Student: Which surface of the target, the ribonuclease VapC from Actinomycetes, does this antibody Fv cover?

Target: MMTSPMLLDINVLVALSWDQHVHHGVAHERFAQLTEWSTCPVTEAGLVRVLMTESAVGRVVTGAEALGQLAALRTVTGWGFLHDDASLADSVIDLRVLMGRRQVTDLHLVNLAARNGRKLATFDAGLRESLVPADRAWVEVWSA

Starting Fv: VH: EVTLKESGPALVKPTQTLTLTCTFSGFSLSEGGAAVGWIRQPPGKALEWLANIYIKDNKYYNPSLKNRLTISKDTSKNQVVLTMTNMDPVDTATYYCARLLFRKLDVWGQGTMVTVSS VL: DIQMTQSPSSLSASVGDRVTITCLASEDVSIGLAWYQQKPGKAPKLLIYAISKLQSGVPSRFSGSGSGTDYTLTISSLQPEDFATYYCQQSWRTPLTFGGGTKVEIK

Co-folded model of the target and the binder:
Amino acid sequence: MMTSPMLLDINVLVALSWDQHVHHGVAHERFAQLTEWSTCPVTEAGLVRVLMTESAVGRVVTGAEALGQLAALRTVTGWGFLHDDASLADSVIDLRVLMGRRQVTDLHLVNLAARNGRKLATFDAGLRESLVPADRAWVEVWSA
Amino acid sequence: EVTLKESGPALVKPTQTLTLTCTFSGFSLSEGGAAVGWIRQPPGKALEWLANIYIKDNKYYNPSLKNRLTISKDTSKNQVVLTMTNMDPVDTATYYCARLLFRKLDVWGQGTMVTVSS
Amino acid sequence: DIQMTQSPSSLSASVGDRVTITCLASEDVSIGLAWYQQKPGKAPKLLIYAISKLQSGVPSRFSGSGSGTDYTLTISSLQPEDFATYYCQQSWRTPLTFGGGTKVEIK
Repeated sequence: MMTSPMLLDINVLVALSWDQHVHHGVAHERFAQLTEWSTCPVTEAGLVRVLMTESAVGRVVTGAEALGQLAALRTVTGWGFLHDDASLADSVIDLRVLMGRRQVTDLHLVNLAARNGRKLATFDAGLRESLVPADRAWVEVWSA
Repeated sequence: EVTLKESGPALVKPTQTLTLTCTFSGFSLSEGGAAVGWIRQPPGKALEWLANIYIKDNKYYNPSLKNRLTISKDTSKNQVVLTMTNMDPVDTATYYCARLLFRKLDVWGQGTMVTVSS
Repeated sequence: DIQMTQSPSSLSASVGDRVTITCLASEDVSIGLAWYQQKPGKAPKLLIYAISKLQSGVPSRFSGSGSGTDYTLTISSLQPEDFATYYCQQSWRTPLTFGGGTKVEIK
């Protein structure tokens, strides 16, 4: 039986990339089992931005370091790039759940994953819970 | 029940383009997680990975050969095609296709010997 | 690129011997480490995947171990059909890379 292909949420990419992240170990354990996984422009830019945020990672990370980590992640087998061509105006998920501005990127990523026959892998259980029941199958929440 | 078989020319002249076809059965690239890869082995030498292709047309090439390789698929025919340009006698090798699944090359074709000489 | 260094490049052994082959990766390959057996004129055959998991149909005298960068294939009691060349291989990062091989010969 084939594993489901995953689009990795920003928080998963950060957990993989920062060895002191509370989810670093769980992220690597779950990631190692993936045979197909993806990034997209939003998640790649988000990773670089978070890595360069001193308050988030506890040290100064240069642009060259952050871009180097992104490049290294993309060498792990099974990687694929999703073009950012899924509009919220033409969604396969129920967007009536959109109540606040902080949900916009998350719902965009769920829609993009679903449009590409993939699940969004995330540590954010609240995201999955905020979806209507029919849409929750598009999100896999990783936990220990 | 999973099988792969390579087909293509046994002899290619230097500078010509090699085209190899892998025909497989017992699995489908339309299901996630599986890839077909190409590996070659010069006579008496170690194995060298060339390329992989996955269901969403994600393609990966050995960087040392990237400008010379093209991999494609026809999922309706269960075929994967490798094209290698500008062949040279050093490219003389047995060429294998194999299934990559769960980070292992678990089923291999029998291989096809390709000799590059004038 | 992840370099895979196998040792020894060849060895001579007798039927019944315990044989150990090592593979050093230039960086951590996670669970992406496999071992293959190849006999002359034949395609490679998968023996061990995910460091230590035995492929279906492979005899239990074969085992794999290791972590990080250091990996070992062991044949607990060498049989006549085990005289072959063995390759380690990593599938963790592209390009996929193989060790140089270890030829196991009759002593």

Tutor: It covers the N-terminal tail, parts of two helices, and the loops running from those helices into strands. All structures and binding effects here are computed, and none has been tested experimentally. Numbering is sequential along each chain; antibody residues carry VH or VL, and target residues have no prefix.

Student: VL G32 has no steady contact. What does VL G32→H do?

Tutor: It is predicted to bind better and becomes the parent sequence. The histidine hydrogen-bonds to H28 and rests against F31 and A32, probably filling space that glycine leaves empty.

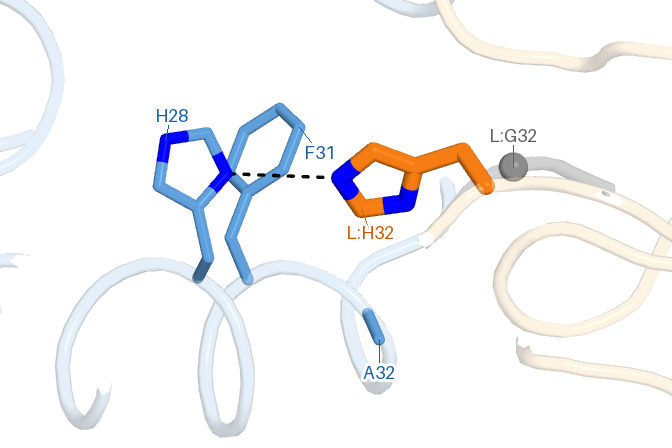
VL G32→H near H28, F31 and A32, with the old residue gray, the new one orange and target residues blue. The close-ups each come from a single predicted structure, whose polar contacts are dashed; the text follows the consensus of the predictions, so the two can differ.

Student: What about VH Y54→S/VL R93→M? The tyrosine lies against T35, E36 and G78; the arginine hydrogen-bonds to T75 and the A72 backbone.

Tutor: That mutant comes out far behind in the prediction, with no reliable pose. Losing either the ring or the hydrogen bonds could be responsible.

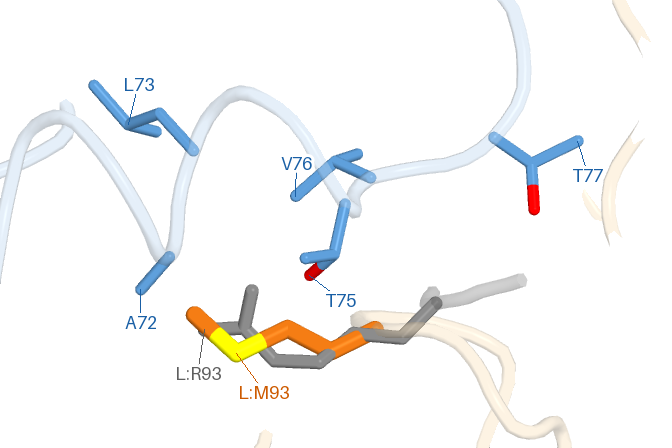
VL R93→M near A72, T75 and V76.

Student: In VH K56→D/VL W92→S, the lysine touches P5, E36 and R118, and the tryptophan H28, F31 and V76. How does it fare?

Tutor: It is predicted to bind far worse and cannot be placed confidently. Aspartate might repel E36, and serine would leave a gap, but the effects are inseparable here.

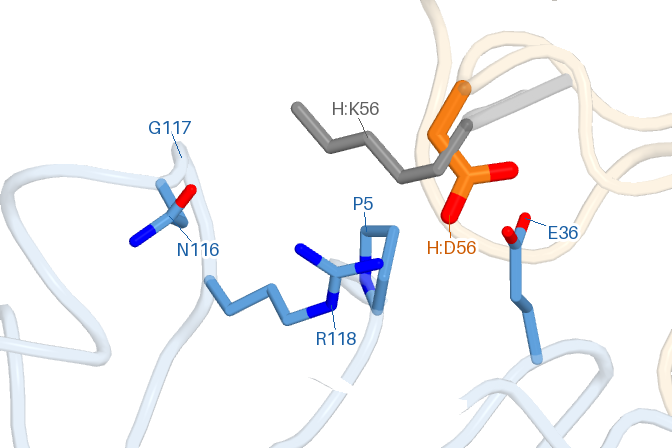
VH K56→D near P5, E36 and R118, laid onto the parent's pose.

Student: And VL R93→Q alone, replacing the arginine bonded to A72 and T75?

Tutor: The prediction puts it far behind. Glutamine touches V76 but makes neither bond, suggesting that arginine's reach and hydrogen-bond donors matter.

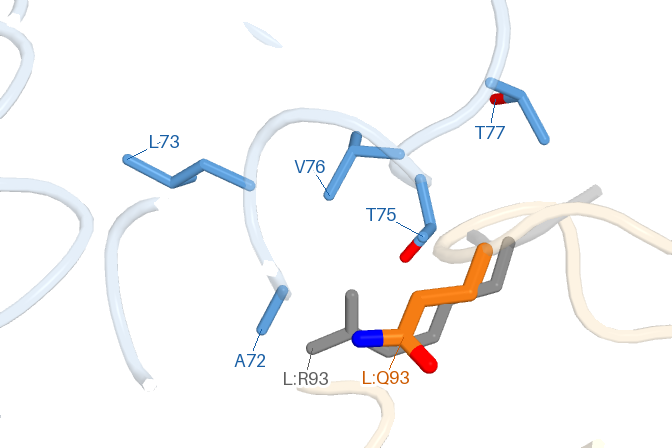
VL R93→Q near A72, T75 and V76.

Student: VH R103 touches F31 and A32, and hydrogen-bonds to T77 and the L34 backbone. What follows from VH R103→I?

Tutor: It is predicted to bind much worse, with no dependable pose. Isoleucine's short, nonpolar side chain presumably leaves those polar groups without a partner.

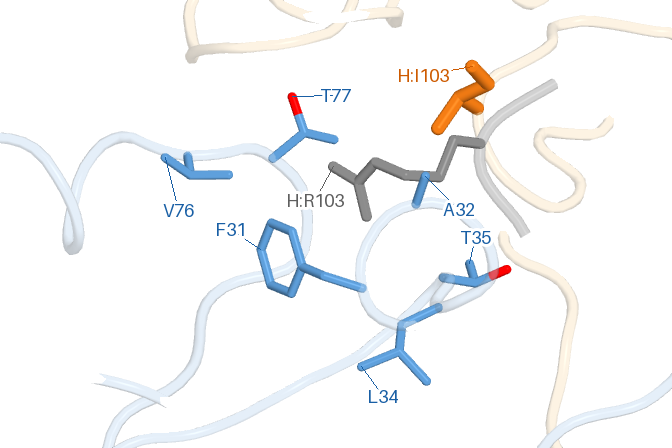
VH R103→I near F31, L34 and T77.

Student: VH K56→H/VH N58→T changes two residues that hydrogen-bond to E36, the lysine through its backbone. What happens?

Tutor: The pair comes out far behind in the prediction. Its placement is uncertain, so the contacts cannot say which mutation is to blame.

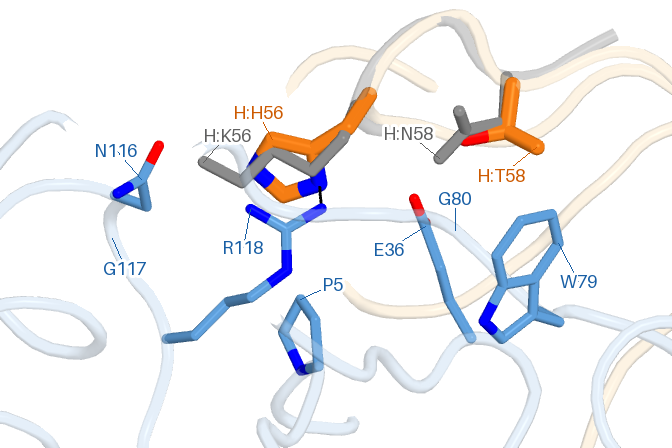
VH K56→H/VH N58→T near P5, E36, W79 and R118.

Student: How about VH F102→M/VL W92→Y? The phenylalanine meets M1, T3 and Q33; the tryptophan covers H28, F31 and V76.

Tutor: This mutant is predicted to bind far worse and has no convincing pose. Tyrosine may cover that patch less well, though neither mutation is isolated.

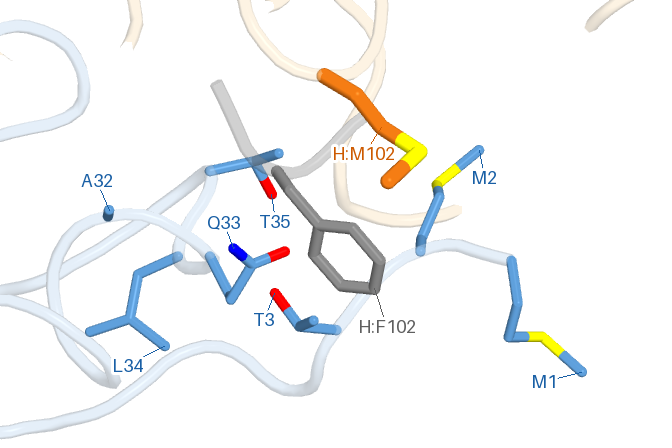
VH F102→M near M1, T3 and Q33.

Student: VH Y54→F removes the hydroxyl from the ring against T35, E36 and G78. What is the result?

Tutor: It comes out far behind this parent sequence in the prediction, without a trustworthy pose. The contacts don't explain so large a drop.

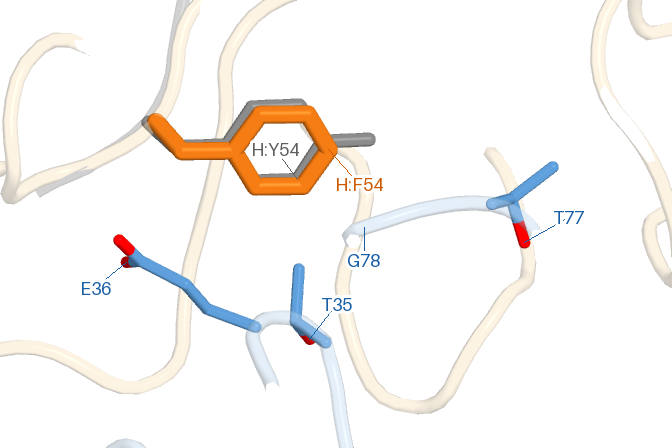
VH Y54→F near T35, E36 and G78.

Student: What does VH F102→R do, replacing the ring beside M1, T3 and Q33?

Tutor: It comes out ahead in the prediction and is carried forward. Arginine keeps the Q33 contact and a backbone bond to T35, and hydrogen-bonds to the M1 backbone. This spot may be poorly suited to a bulky hydrophobic group.

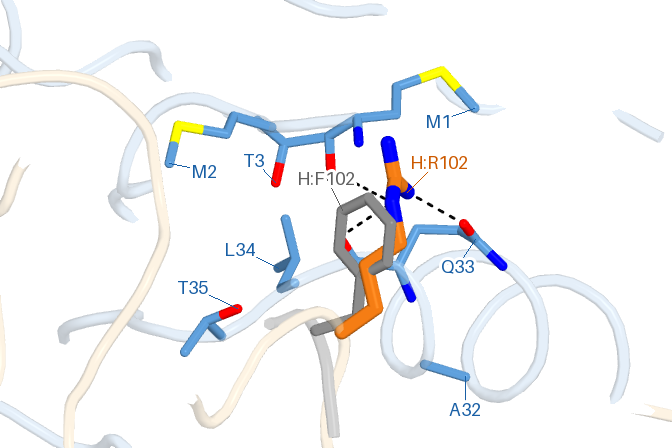
VH F102→R near M1, Q33 and T35.

Student: And VH Y54→N/VH I55→R? The tyrosine now also hydrogen-bonds to the G78 backbone, and the isoleucine's backbone bonds to E36.

Tutor: The mutant is predicted to bind far worse. Asparagine hydrogen-bonds to E36 and arginine forms a salt bridge with it, but the ring's T35 and G78 contacts vanish, and VH K56 sits near the like-charged R118. Those costs probably outweigh the gains.

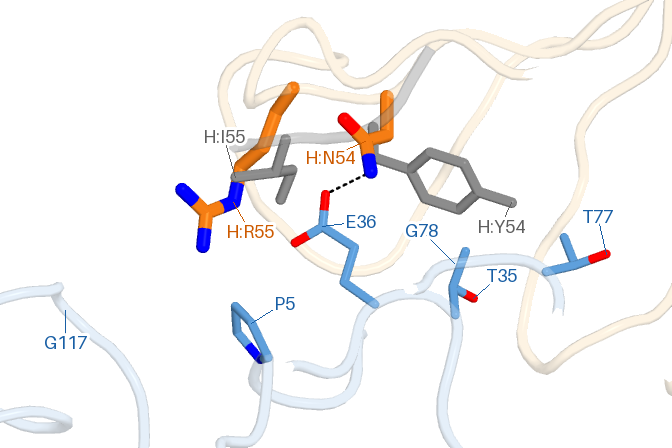
VH Y54→N/VH I55→R near P5, T35, E36 and G78.

Student: Take VH Y60→R/VL H32→Y. The old tyrosine touches W79 and bonds to its backbone; the histidine contacts H28, F31 and A32.

Tutor: This one is predicted to bind better, giving a new parent sequence. VH R60 preserves both W79 contacts, while VL Y32 adds packing against H28 and a bond to its backbone. That closer fit may help, but either mutation could contribute.

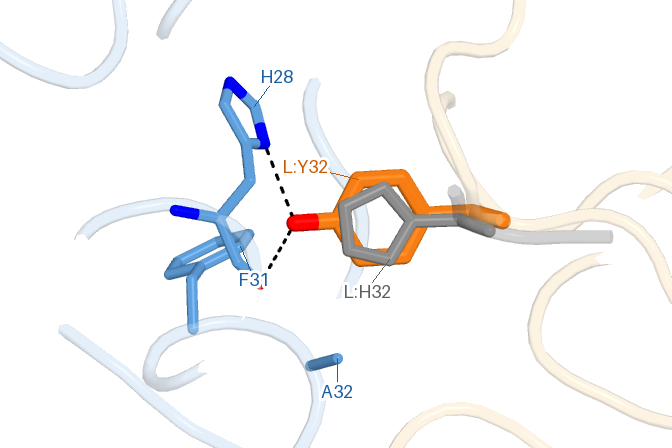
VL H32→Y near H28, F31 and A32.

Student: VL L96 rests against T77. What about VL L96→I?

Tutor: It comes out about level in the prediction, so leucine stays. Isoleucine only grazes T77, suggesting that this contact contributes little.

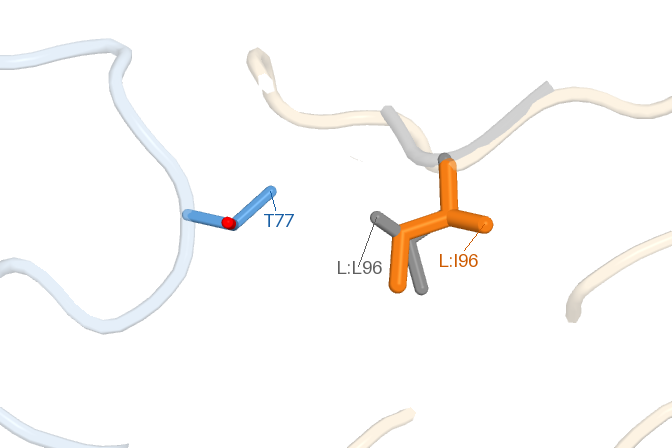
VL L96→I near T77.

Student: What of VH R60→I/VL T94→L, where the old residues bond to the backbones of W79 and T75, respectively?

Tutor: It is predicted to bind much worse. Leucine keeps the T75 bond and touches T77, whereas isoleucine has no steady contact, making the loss at W79 the likelier cause.

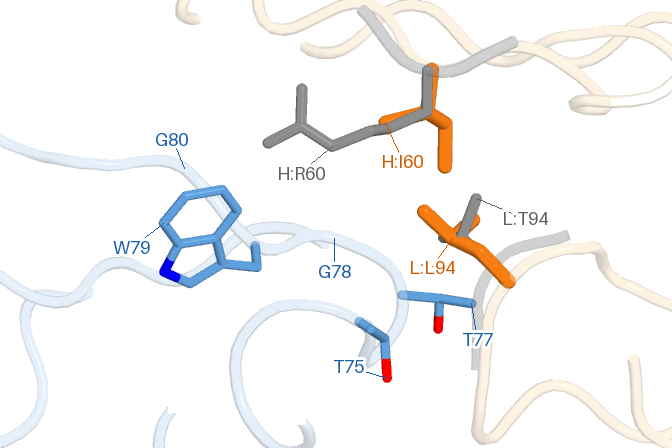
VH R60→I/VL T94→L near T75, T77 and W79.

Student: In VH K56→S/VL S30→I, the lysine contacts P5, E36 and N116 through R118, and the old serine bonds to H28. How does that go?

Tutor: It comes out ahead in the prediction, and both mutations join the parent sequence. VH S56 gives up the lysine's wider contacts but adds a side-chain bond to E36, and VL I30 leans on H28. Either could explain the gain.

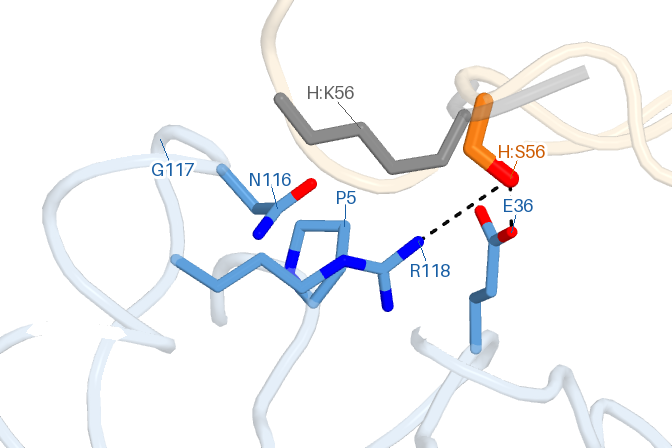
VH K56→S near P5, E36 and R118.

Student: And VH S56→L/VH R60→L, replacing side chains bonded to E36 and the W79 backbone?

Tutor: The prediction leaves it far behind. VH L56 touches P5, E36 and R118, and VH L60 touches T77, but nonpolar packing apparently cannot replace the lost hydrogen bonds.

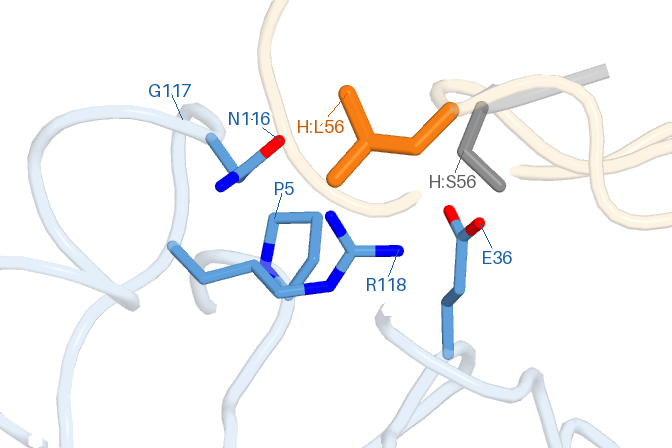
VH S56→L near P5, E36 and R118.

Student: Consider VH I55→S/VH R102→G. The isoleucine touches P5, and the arginine M1, Q33 and T35.

Tutor: It is predicted to bind about equally well and is not kept. Serine bonds to E36, glycine retains the backbone bond to T35, and VH R103 gains one to A32. The VH R102 side chain may be dispensable, or the new bonds may compensate.

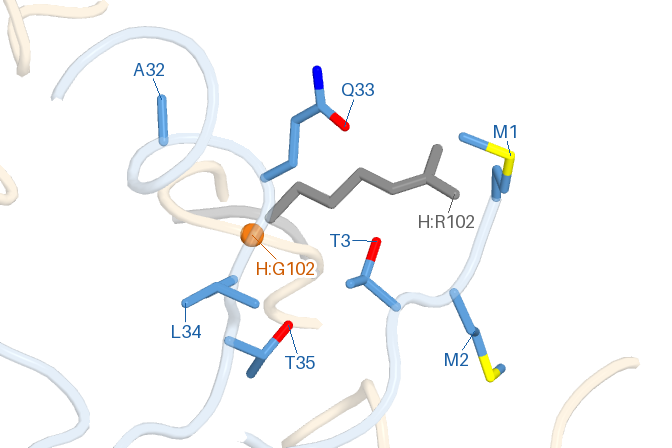
VH R102→G near M1, Q33 and T35.

Student: How does VH Y54→F/VH R60→K fare, given the old residues' bonds to the G78 and W79 backbones?

Tutor: It roughly ties in the prediction, so the parent sequence stands. Phenylalanine keeps the ring's packing without the G78 bond, and lysine bonds to the W79 backbone. Since VH Y54→F fares badly in an earlier parent, the hydroxyl's value seems to depend on its surroundings.

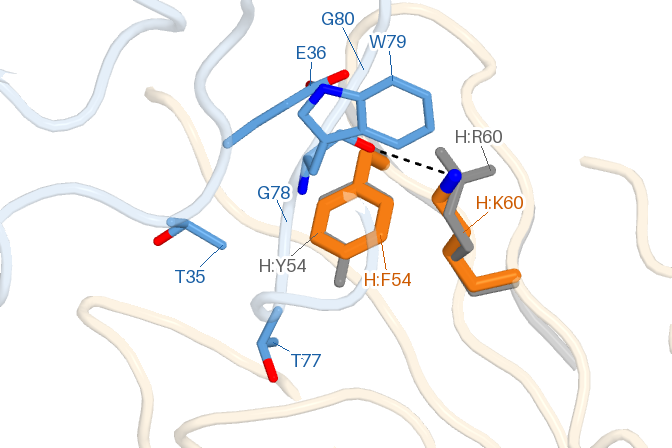
VH Y54→F/VH R60→K near T35, E36, G78 and W79.

Student: Which design is best overall?

Tutor: The one carrying VH K56→S/VH Y60→R/VH F102→R/VL S30→I/VL G32→Y. It is predicted to bind far better than the start, with a confidently modeled interface.

Its sequence: VH: EVTLKESGPALVKPTQTLTLTCTFSGFSLSEGGAAVGWIRQPPGKALEWLANIYISDNKRYNPSLKNRLTISKDTSKNQVVLTMTNMDPVDTATYYCARLLRRKLDVWGQGTMVTVSS VL: DIQMTQSPSSLSASVGDRVTITCLASEDVIIYLAWYQQKPGKAPKLLIYAISKLQSGVPSRFSGSGSGTDYTLTISSLQPEDFATYYCQQSWRTPLTFGGGTKVEIK

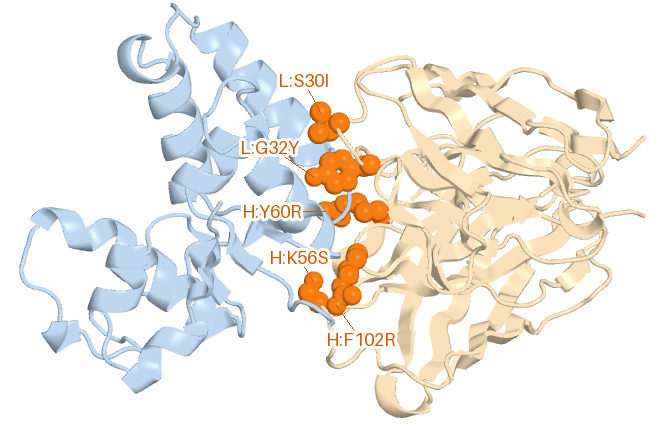
The final complex, with the target pale blue, the binder pale orange and side chains that differ from the start as orange spheres.

Student: So what does this target want from a binder?

Tutor: The predictions favor long hydrogen-bond donors that reach its backbone: VH R103 at L34 and T77, VL R93 at A72, and arginine or perhaps lysine at VH 60 for W79. They favor rings against H28 and F31, as VL Y32 and VL W92 provide, and VH Y54 across T35, E36 and G78. Small polar residues, VH S56 and VH N58, appear to suit E36, and arginine beats phenylalanine at VH 102. The evidence for VH 56, 58 and 60 and VL 92 comes only from paired mutations.

They disfavor shortening VH R103 or VL R93, shrinking the rings at VH 54 or VL 92, and putting aliphatic side chains where polar ones reach E36 or the target's backbone.